# Designing a nanobody against a DUF551 protein

Our target is a DUF551 domain-containing protein from Coprococcus comes. The site is built from strands, with neighbouring loops, and mixes hydrophobic and charged side chains. Every structure and binding outcome here comes from computation rather than experiment.

Here is the target: MFINLTKTEVEETVTALEETKWIPCNERMPKGTVLCCDDRGEMLVGLLCKVEAGYVAYDDDGQEMYNCVAWMPLPEPYKEAEDE

And here is the starting nanobody, our first lead: QVQLVESGGGLVQAGGSLRLSCAASESILSFAAIGWFRQAPGPEREFVATILMAIGATYYRNSVKGRFTISRDNAKNTVYLQMNNMKPEDTAVYYCAAKYDYDGIDSPNYDYWGQGTQVTVSS

Predicted complex (target, then binder):
Amino acid sequence: MFINLTKTEVEETVTALEETKWIPCNERMPKGTVLCCDDRGEMLVGLLCKVEAGYVAYDDDGQEMYNCVAWMPLPEPYKEAEDE
Amino acid sequence: QVQLVESGGGLVQAGGSLRLSCAASESILSFAAIGWFRQAPGPEREFVATILMAIGATYYRNSVKGRFTISRDNAKNTVYLQMNNMKPEDTAVYYCAAKYDYDGIDSPNYDYWGQGTQVTVSS
């Protein structure tokens, strides 16, 4: 059994996957709090800053993560339903 | 219309301390970062320290770590630079600067600058 996909279906699938991927720090910088990833795959939610030595992320507890390479926007916060 | 005014400069003996103040004409929380730069004779302003307004995190030039501390008082719209164990090489005009993004927080690409305050460290 094999699966045939149209060219359009392949292009739509690739587009959807691209919309969920990491953004390289050197491509563009975020404006607010984001999920940051370093060159070892460690992650931190915080502010991403560019410095001469590279990219550094800071969280609000003062933890620092150096050598950041990519980031993702955070989703909207979870909101509990009022009719619980 | 943003104005930044530095104060607290002066003459200090080596090993001594000074505290600089940077008063902003608007809420300092409106900025992403506020930092201090300094300029000795020569064309370039050297990064000293910056503080991130959203969370209070700080970043320092390596040569001042452990000697200088950047801090803020949000109610007074003021950022401070406490300079301890000062050395003759700290002699410079010190500038306060503010910016709206996190791109190059140790670069002199800040959006607004004060007029500067002279700091002189005598041996």

Numbering runs sequentially along each chain, without an antibody scheme. The target's strands present Leu47 through Val51, Tyr58, Asp59 and Glu64, while loops add Met29, Pro30, Lys31, Glu52 and Asp60. The binder meets them with CDR2 and CDR3.

## 1. D103N

We begin with D103N, which removes a charge from CDR3, where Asp103 grazes the target's Met29 and Lys50. The variant is predicted to bind about as tightly as the current lead, so we keep the lead. Asn103 brushes only Lys50, and the charge seems to matter little at this edge.

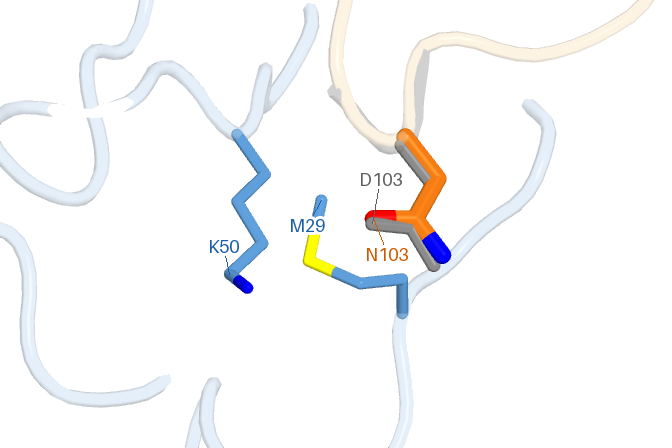
D103N near the target's Met29 and Lys50, with the old side chain gray, the new one orange and target residues blue. Here and below, any dashes link polar atoms that lie close in one sampled model; the text goes by what most predictions agree on, which may be fewer bonds.

## 2. L52W+I105E

In the binder, Leu52 of CDR2 rests on the target's Cys49 and Tyr58. Ile105 of CDR3 lies against Cys49 and Val51 and makes a backbone hydrogen bond with Lys50. With L52W+I105E, predicted engagement wanes sharply. No reliable pose emerges. Bulk at 52 or charge against a hydrophobic patch could each be responsible.

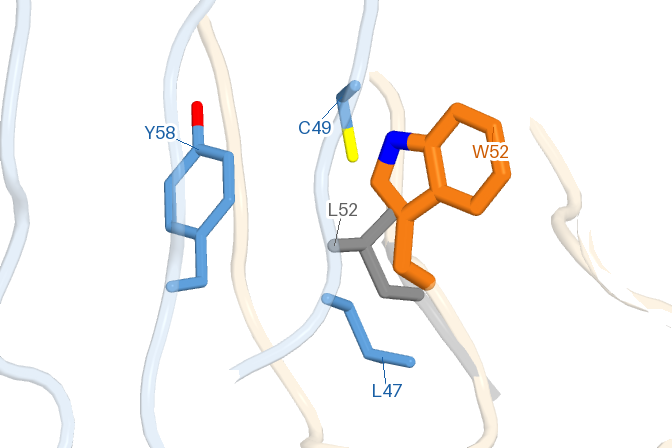
L52W laid onto the earlier pose, beside the target's Leu47, Cys49 and Tyr58.

## 3. Y102W

Y102W enlarges a CDR3 ring that covers the target's Leu47 and Cys49, at a residue whose backbone hydrogen-bonds with Lys50. Think of it as a major downgrade to predicted binding. The binder cannot be placed with confidence, perhaps because the indole does not fit where tyrosine does.

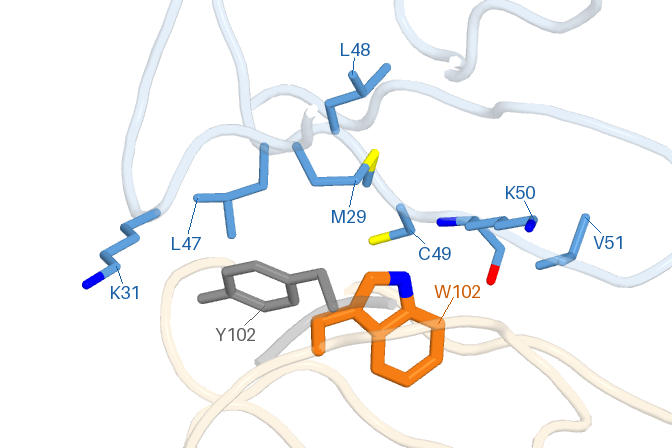
Y102W laid onto the earlier pose, among target residues including Leu47, Cys49 and Lys50.

## 4. I55W+T58F

Both mutations add aromatics to CDR2. Ile55 contacts the target's Leu47, Tyr58 and Asp60, while Thr58 skims Tyr58 and Glu64. The computed outcome for engagement is a heavy loss.

Trp55 leaves Leu47 and Tyr58 and now lies against Thr33, Gly46, Asp59 and Asp60, and Phe58 stays peripheral. The binder's Leu52 and Ala54 pick up Leu47, apparently without compensating. Lost packing at 55 is a plausible cause, though neither mutation is isolated.

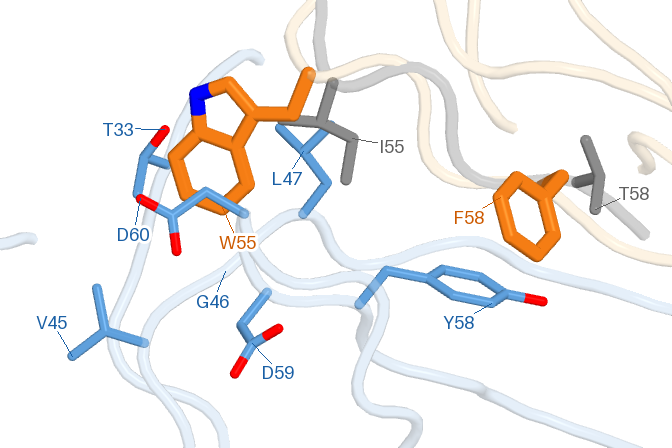
I55W+T58F, with target residues including Thr33, Leu47, Tyr58 and Asp60.

## 5. L52Y+A57W

The binder's Leu52 and Ala57 both touch the target's Tyr58, and Leu52 also reaches Cys49. Carrying L52Y+A57W, the binder is predicted to interact far more weakly than the current lead. We get no trustworthy pose; the added rings may crowd Tyr58.

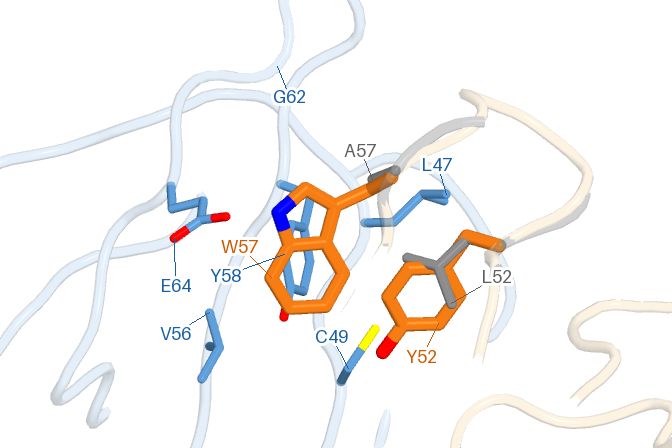
L52Y+A57W laid onto the earlier pose, near target residues including Cys49, Tyr58 and Glu64.

## 6. L29S+I34M

Now to CDR1, where neither Leu29 nor Ile34 has a lasting contact with the target. The L29S+I34M complex is predicted to be tighter, and this candidate becomes the current lead. Ser29 and Met34 also stay off the target, so contacts do not explain the gain. An effect on loop shape is possible, from either mutation or both.

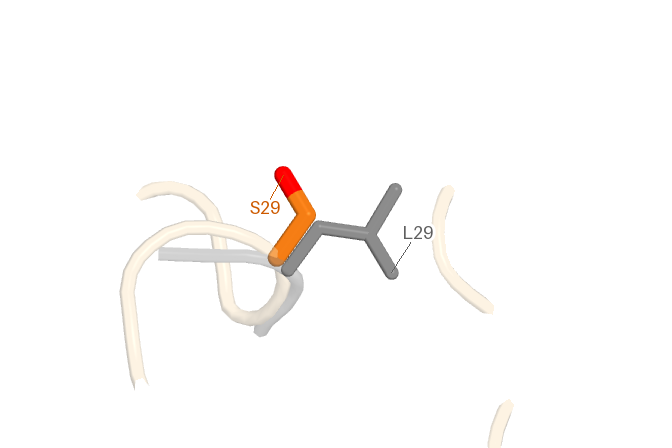
L29S, with no target residue close enough to draw.

## 7. D111N

D111N neutralizes a CDR3 aspartate that makes no steady target contact. Predicted engagement persists essentially unchanged, and the lead stands. Asn111 is equally uninvolved, which probably explains the indifference.

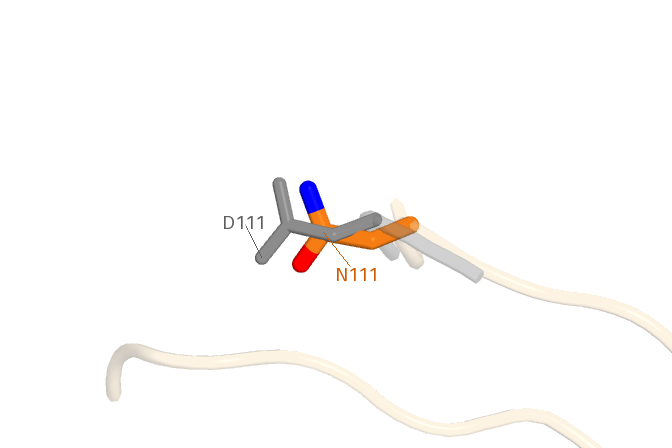
D111N, with no target residue within drawing range.

## 8. Y100D

Y100D trades a ring for an acid at another CDR3 position without a stable target contact. Think of this as roughly neutral for predicted binding; we do not carry it forward. Asp100 gains no partner on the target, suggesting that this ring is dispensable for the interface.

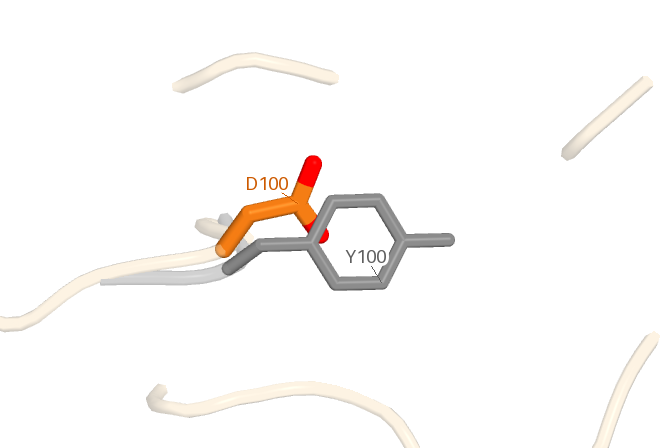
Y100D, with no target residue nearby to show.

## 9. T58I+Y102Q

This candidate changes the binder's Thr58, which lightly touches the target's Tyr58 and Glu64, and Tyr102, which sits on Leu47 and Cys49. The predicted result is a large loss, with no dependable pose. Glutamine probably covers that hydrophobic patch poorly, although T58I may contribute.

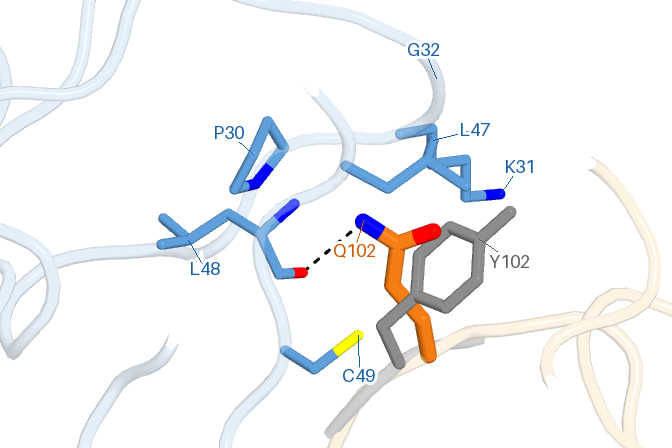
Y102Q, with target residues including Lys31, Leu47 and Cys49.

## 10. L52Y

Here L52Y comes alone, replacing the leucine that meets the target's Cys49 and Tyr58. The modelled interaction is much weaker than the current lead's. The pose becomes uncertain, so this mutation is enough by itself to do the damage. A rigid, larger ring likely cannot fit the leucine's space.

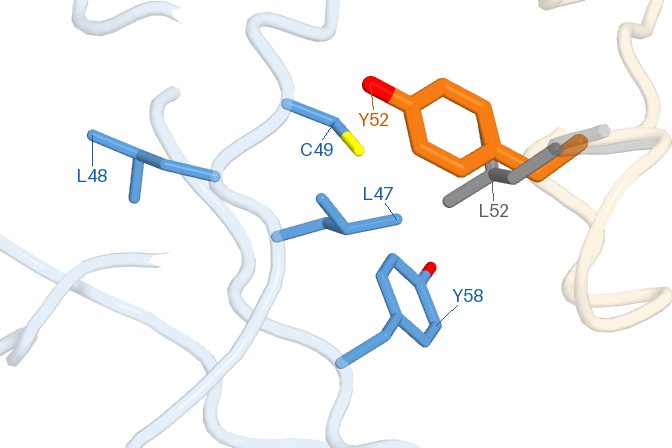
L52Y beside the target's Leu47, Leu48, Cys49 and Tyr58.

## 11. I55L

I55L moves a branch in the CDR2 side chain that touches the target's Leu47, Tyr58 and Asp60. The variant is expected to bind less tightly than the current lead. Leu55 keeps Leu47 and Asp60 but exchanges Tyr58 for Asp59. Trp55 also lost Tyr58, which suggests that packing against this ring matters.

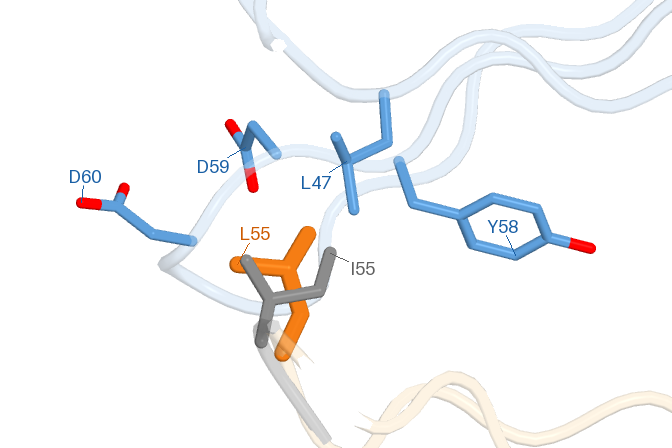
I55L with the target's Leu47, Tyr58, Asp59 and Asp60.

## 12. M53I

M53I alters a CDR2 residue with no persistent target contact. Predicted engagement intensifies, and we have a new lead, L29S+I34M+M53I.

Ile53 makes no steady contact either, but in this design the binder's Leu52 also reaches the target's Leu47, and Ile55 adds Asp59 while keeping Tyr58. The beta-branched side chain may settle the loop and so position its neighbours.

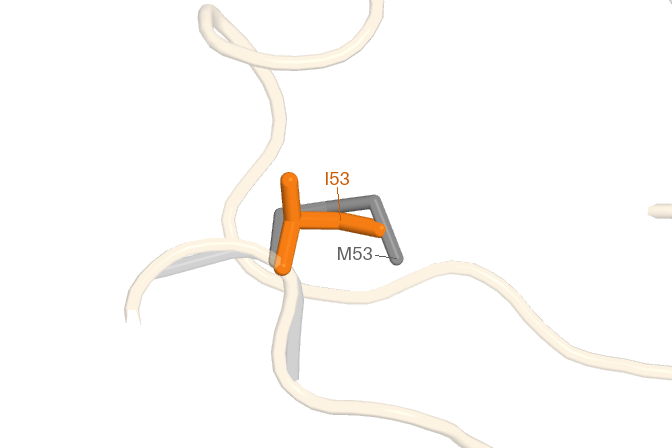
M53I, with no target residue close enough to appear.

## 13. L52Y+Y102W

The binder's Leu52 and Tyr102 now share the target's Leu47 and Cys49, and this candidate enlarges both. Think of it as a steep downgrade in predicted binding. No convincing pose is found. Each mutation was costly alone, and both probably overfill this patch.

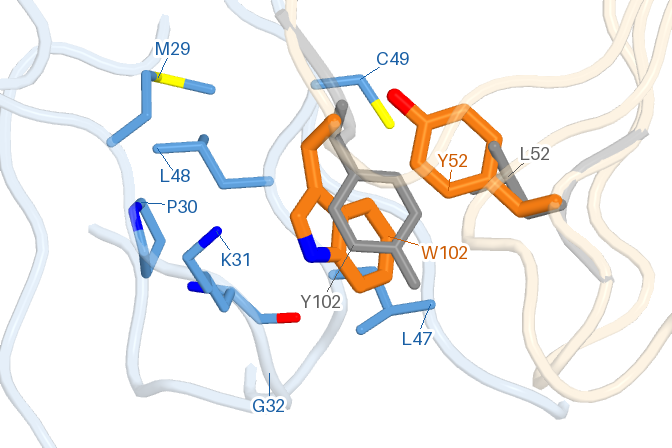
L52Y+Y102W laid onto the earlier pose, near target residues including Met29, Leu47 and Cys49.

## 14. L52F+I55F

These mutations put phenyl rings at the binder's Leu52 and Ile55, which both contact the target's Leu47 and Tyr58. The outcome is a severe loss of computed engagement, and the placement is again unreliable. We cannot divide the blame, but hydrophobicity without the matching shape appears insufficient.

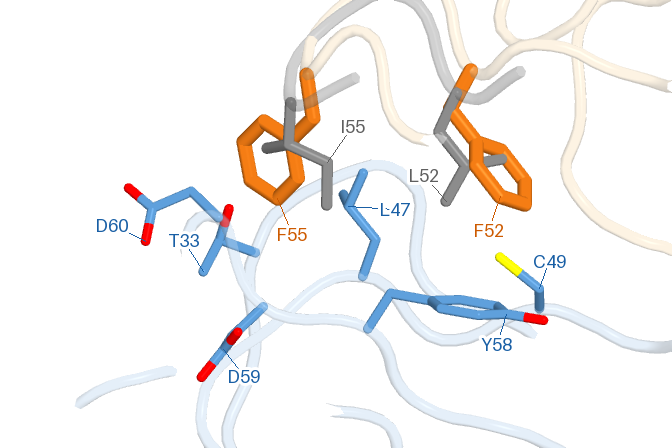
L52F+I55F, with target residues including Leu47, Cys49 and Tyr58.

## 15. A57R+G104K

This pair adds positive charge at the binder's Ala57, which rests on the target's Tyr58, and Gly104, whose backbone hydrogen-bonds with Lys50. Carrying it, the binder is predicted to hold the target far more weakly than the current lead.

Arg57 keeps Tyr58, reaches Gly62 and forms a salt bridge with Glu64, and Lys104 retains the backbone bond. However, the binder's Leu52 loses Leu47 and Ile55 loses Asp59. CDR2 may be displaced, though either mutation could be at fault.

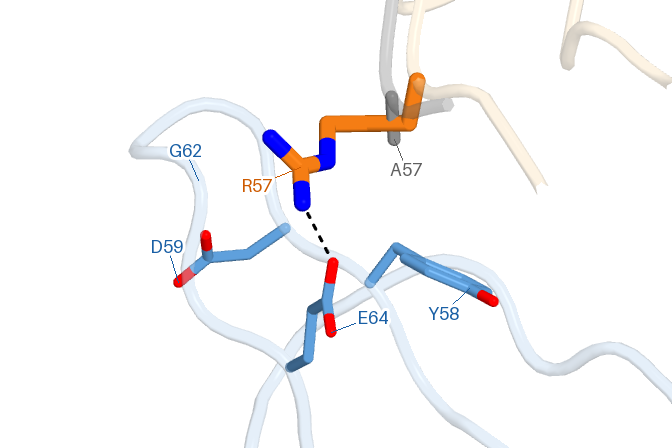
A57R with the target's Tyr58, Asp59, Gly62 and Glu64.

## 16. A57K

A57K changes only the binder's alanine beside the target's Tyr58. The predicted complex is much looser than the current lead's. Lys57 touches Tyr58 and forms a salt bridge with Glu64, yet the same Leu52 and Ile55 contacts disappear. A long side chain here probably pushes CDR2 out of place, at a cost the ion pair cannot repay.

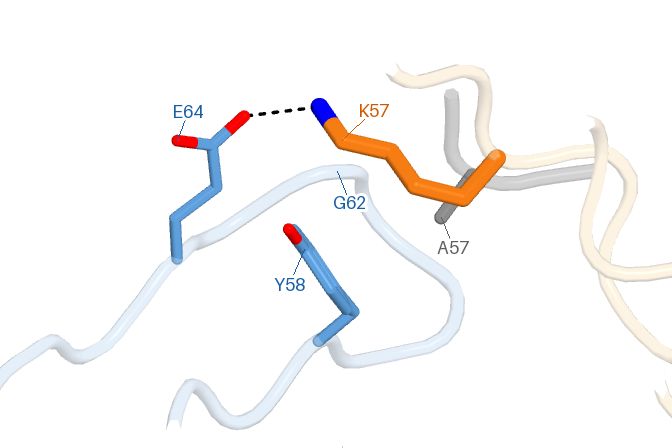
A57K with the target's Tyr58, Gly62 and Glu64.

## 17. Y59I

Y59I replaces the CDR2 ring that leans on the target's Val51. Predicted engagement stays about level, and we keep the lead. Ile59 packs against Tyr58 instead, so one hydrophobic contact seems to substitute for another.

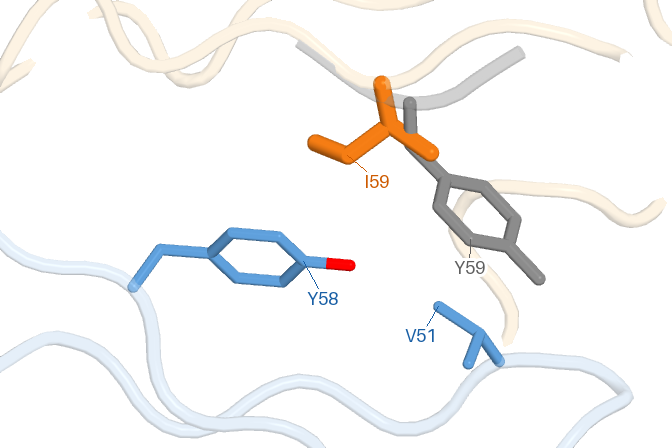
Y59I with the target's Val51 and Tyr58.

## What this target wants

The best design is L29S+I34M+M53I, predicted to bind far better than the start, with moderate confidence in its interface.

Its sequence is: QVQLVESGGGLVQAGGSLRLSCAASESISSFAAMGWFRQAPGPEREFVATILIAIGATYYRNSVKGRFTISRDNAKNTVYLQMNNMKPEDTAVYYCAAKYDYDGIDSPNYDYWGQGTQVTVSS

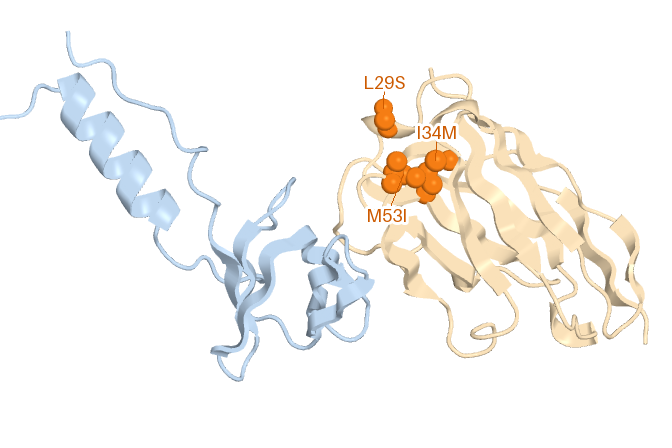
The final complex, with the target pale blue, the binder pale orange and side chains that differ from the start as orange spheres.

The predictions favor closely fitted hydrophobic packing over the target's Leu47, Cys49, Val51 and Tyr58. In CDR2, that means leucine at 52, isoleucine at 55 and a small residue at 57, while 59 accepts tyrosine or isoleucine. In CDR3, keep Tyr102, Gly104 and Ile105, whose backbones pair with the target's Lys50, although 104 and 105 were never changed alone. The binder's Asp106, never varied, touches Val51 and hydrogen-bonds to the backbone of Glu52 despite their like charges.

The predicted gains come from binder residues without steady target contacts: Ile53, and Ser29 together with Met34. Changing charge at 100, 103 or 111 makes little difference. The models argue against aromatics at 52 or 55, tryptophan at 102 and long basic residues at 57, even when those gain a salt bridge.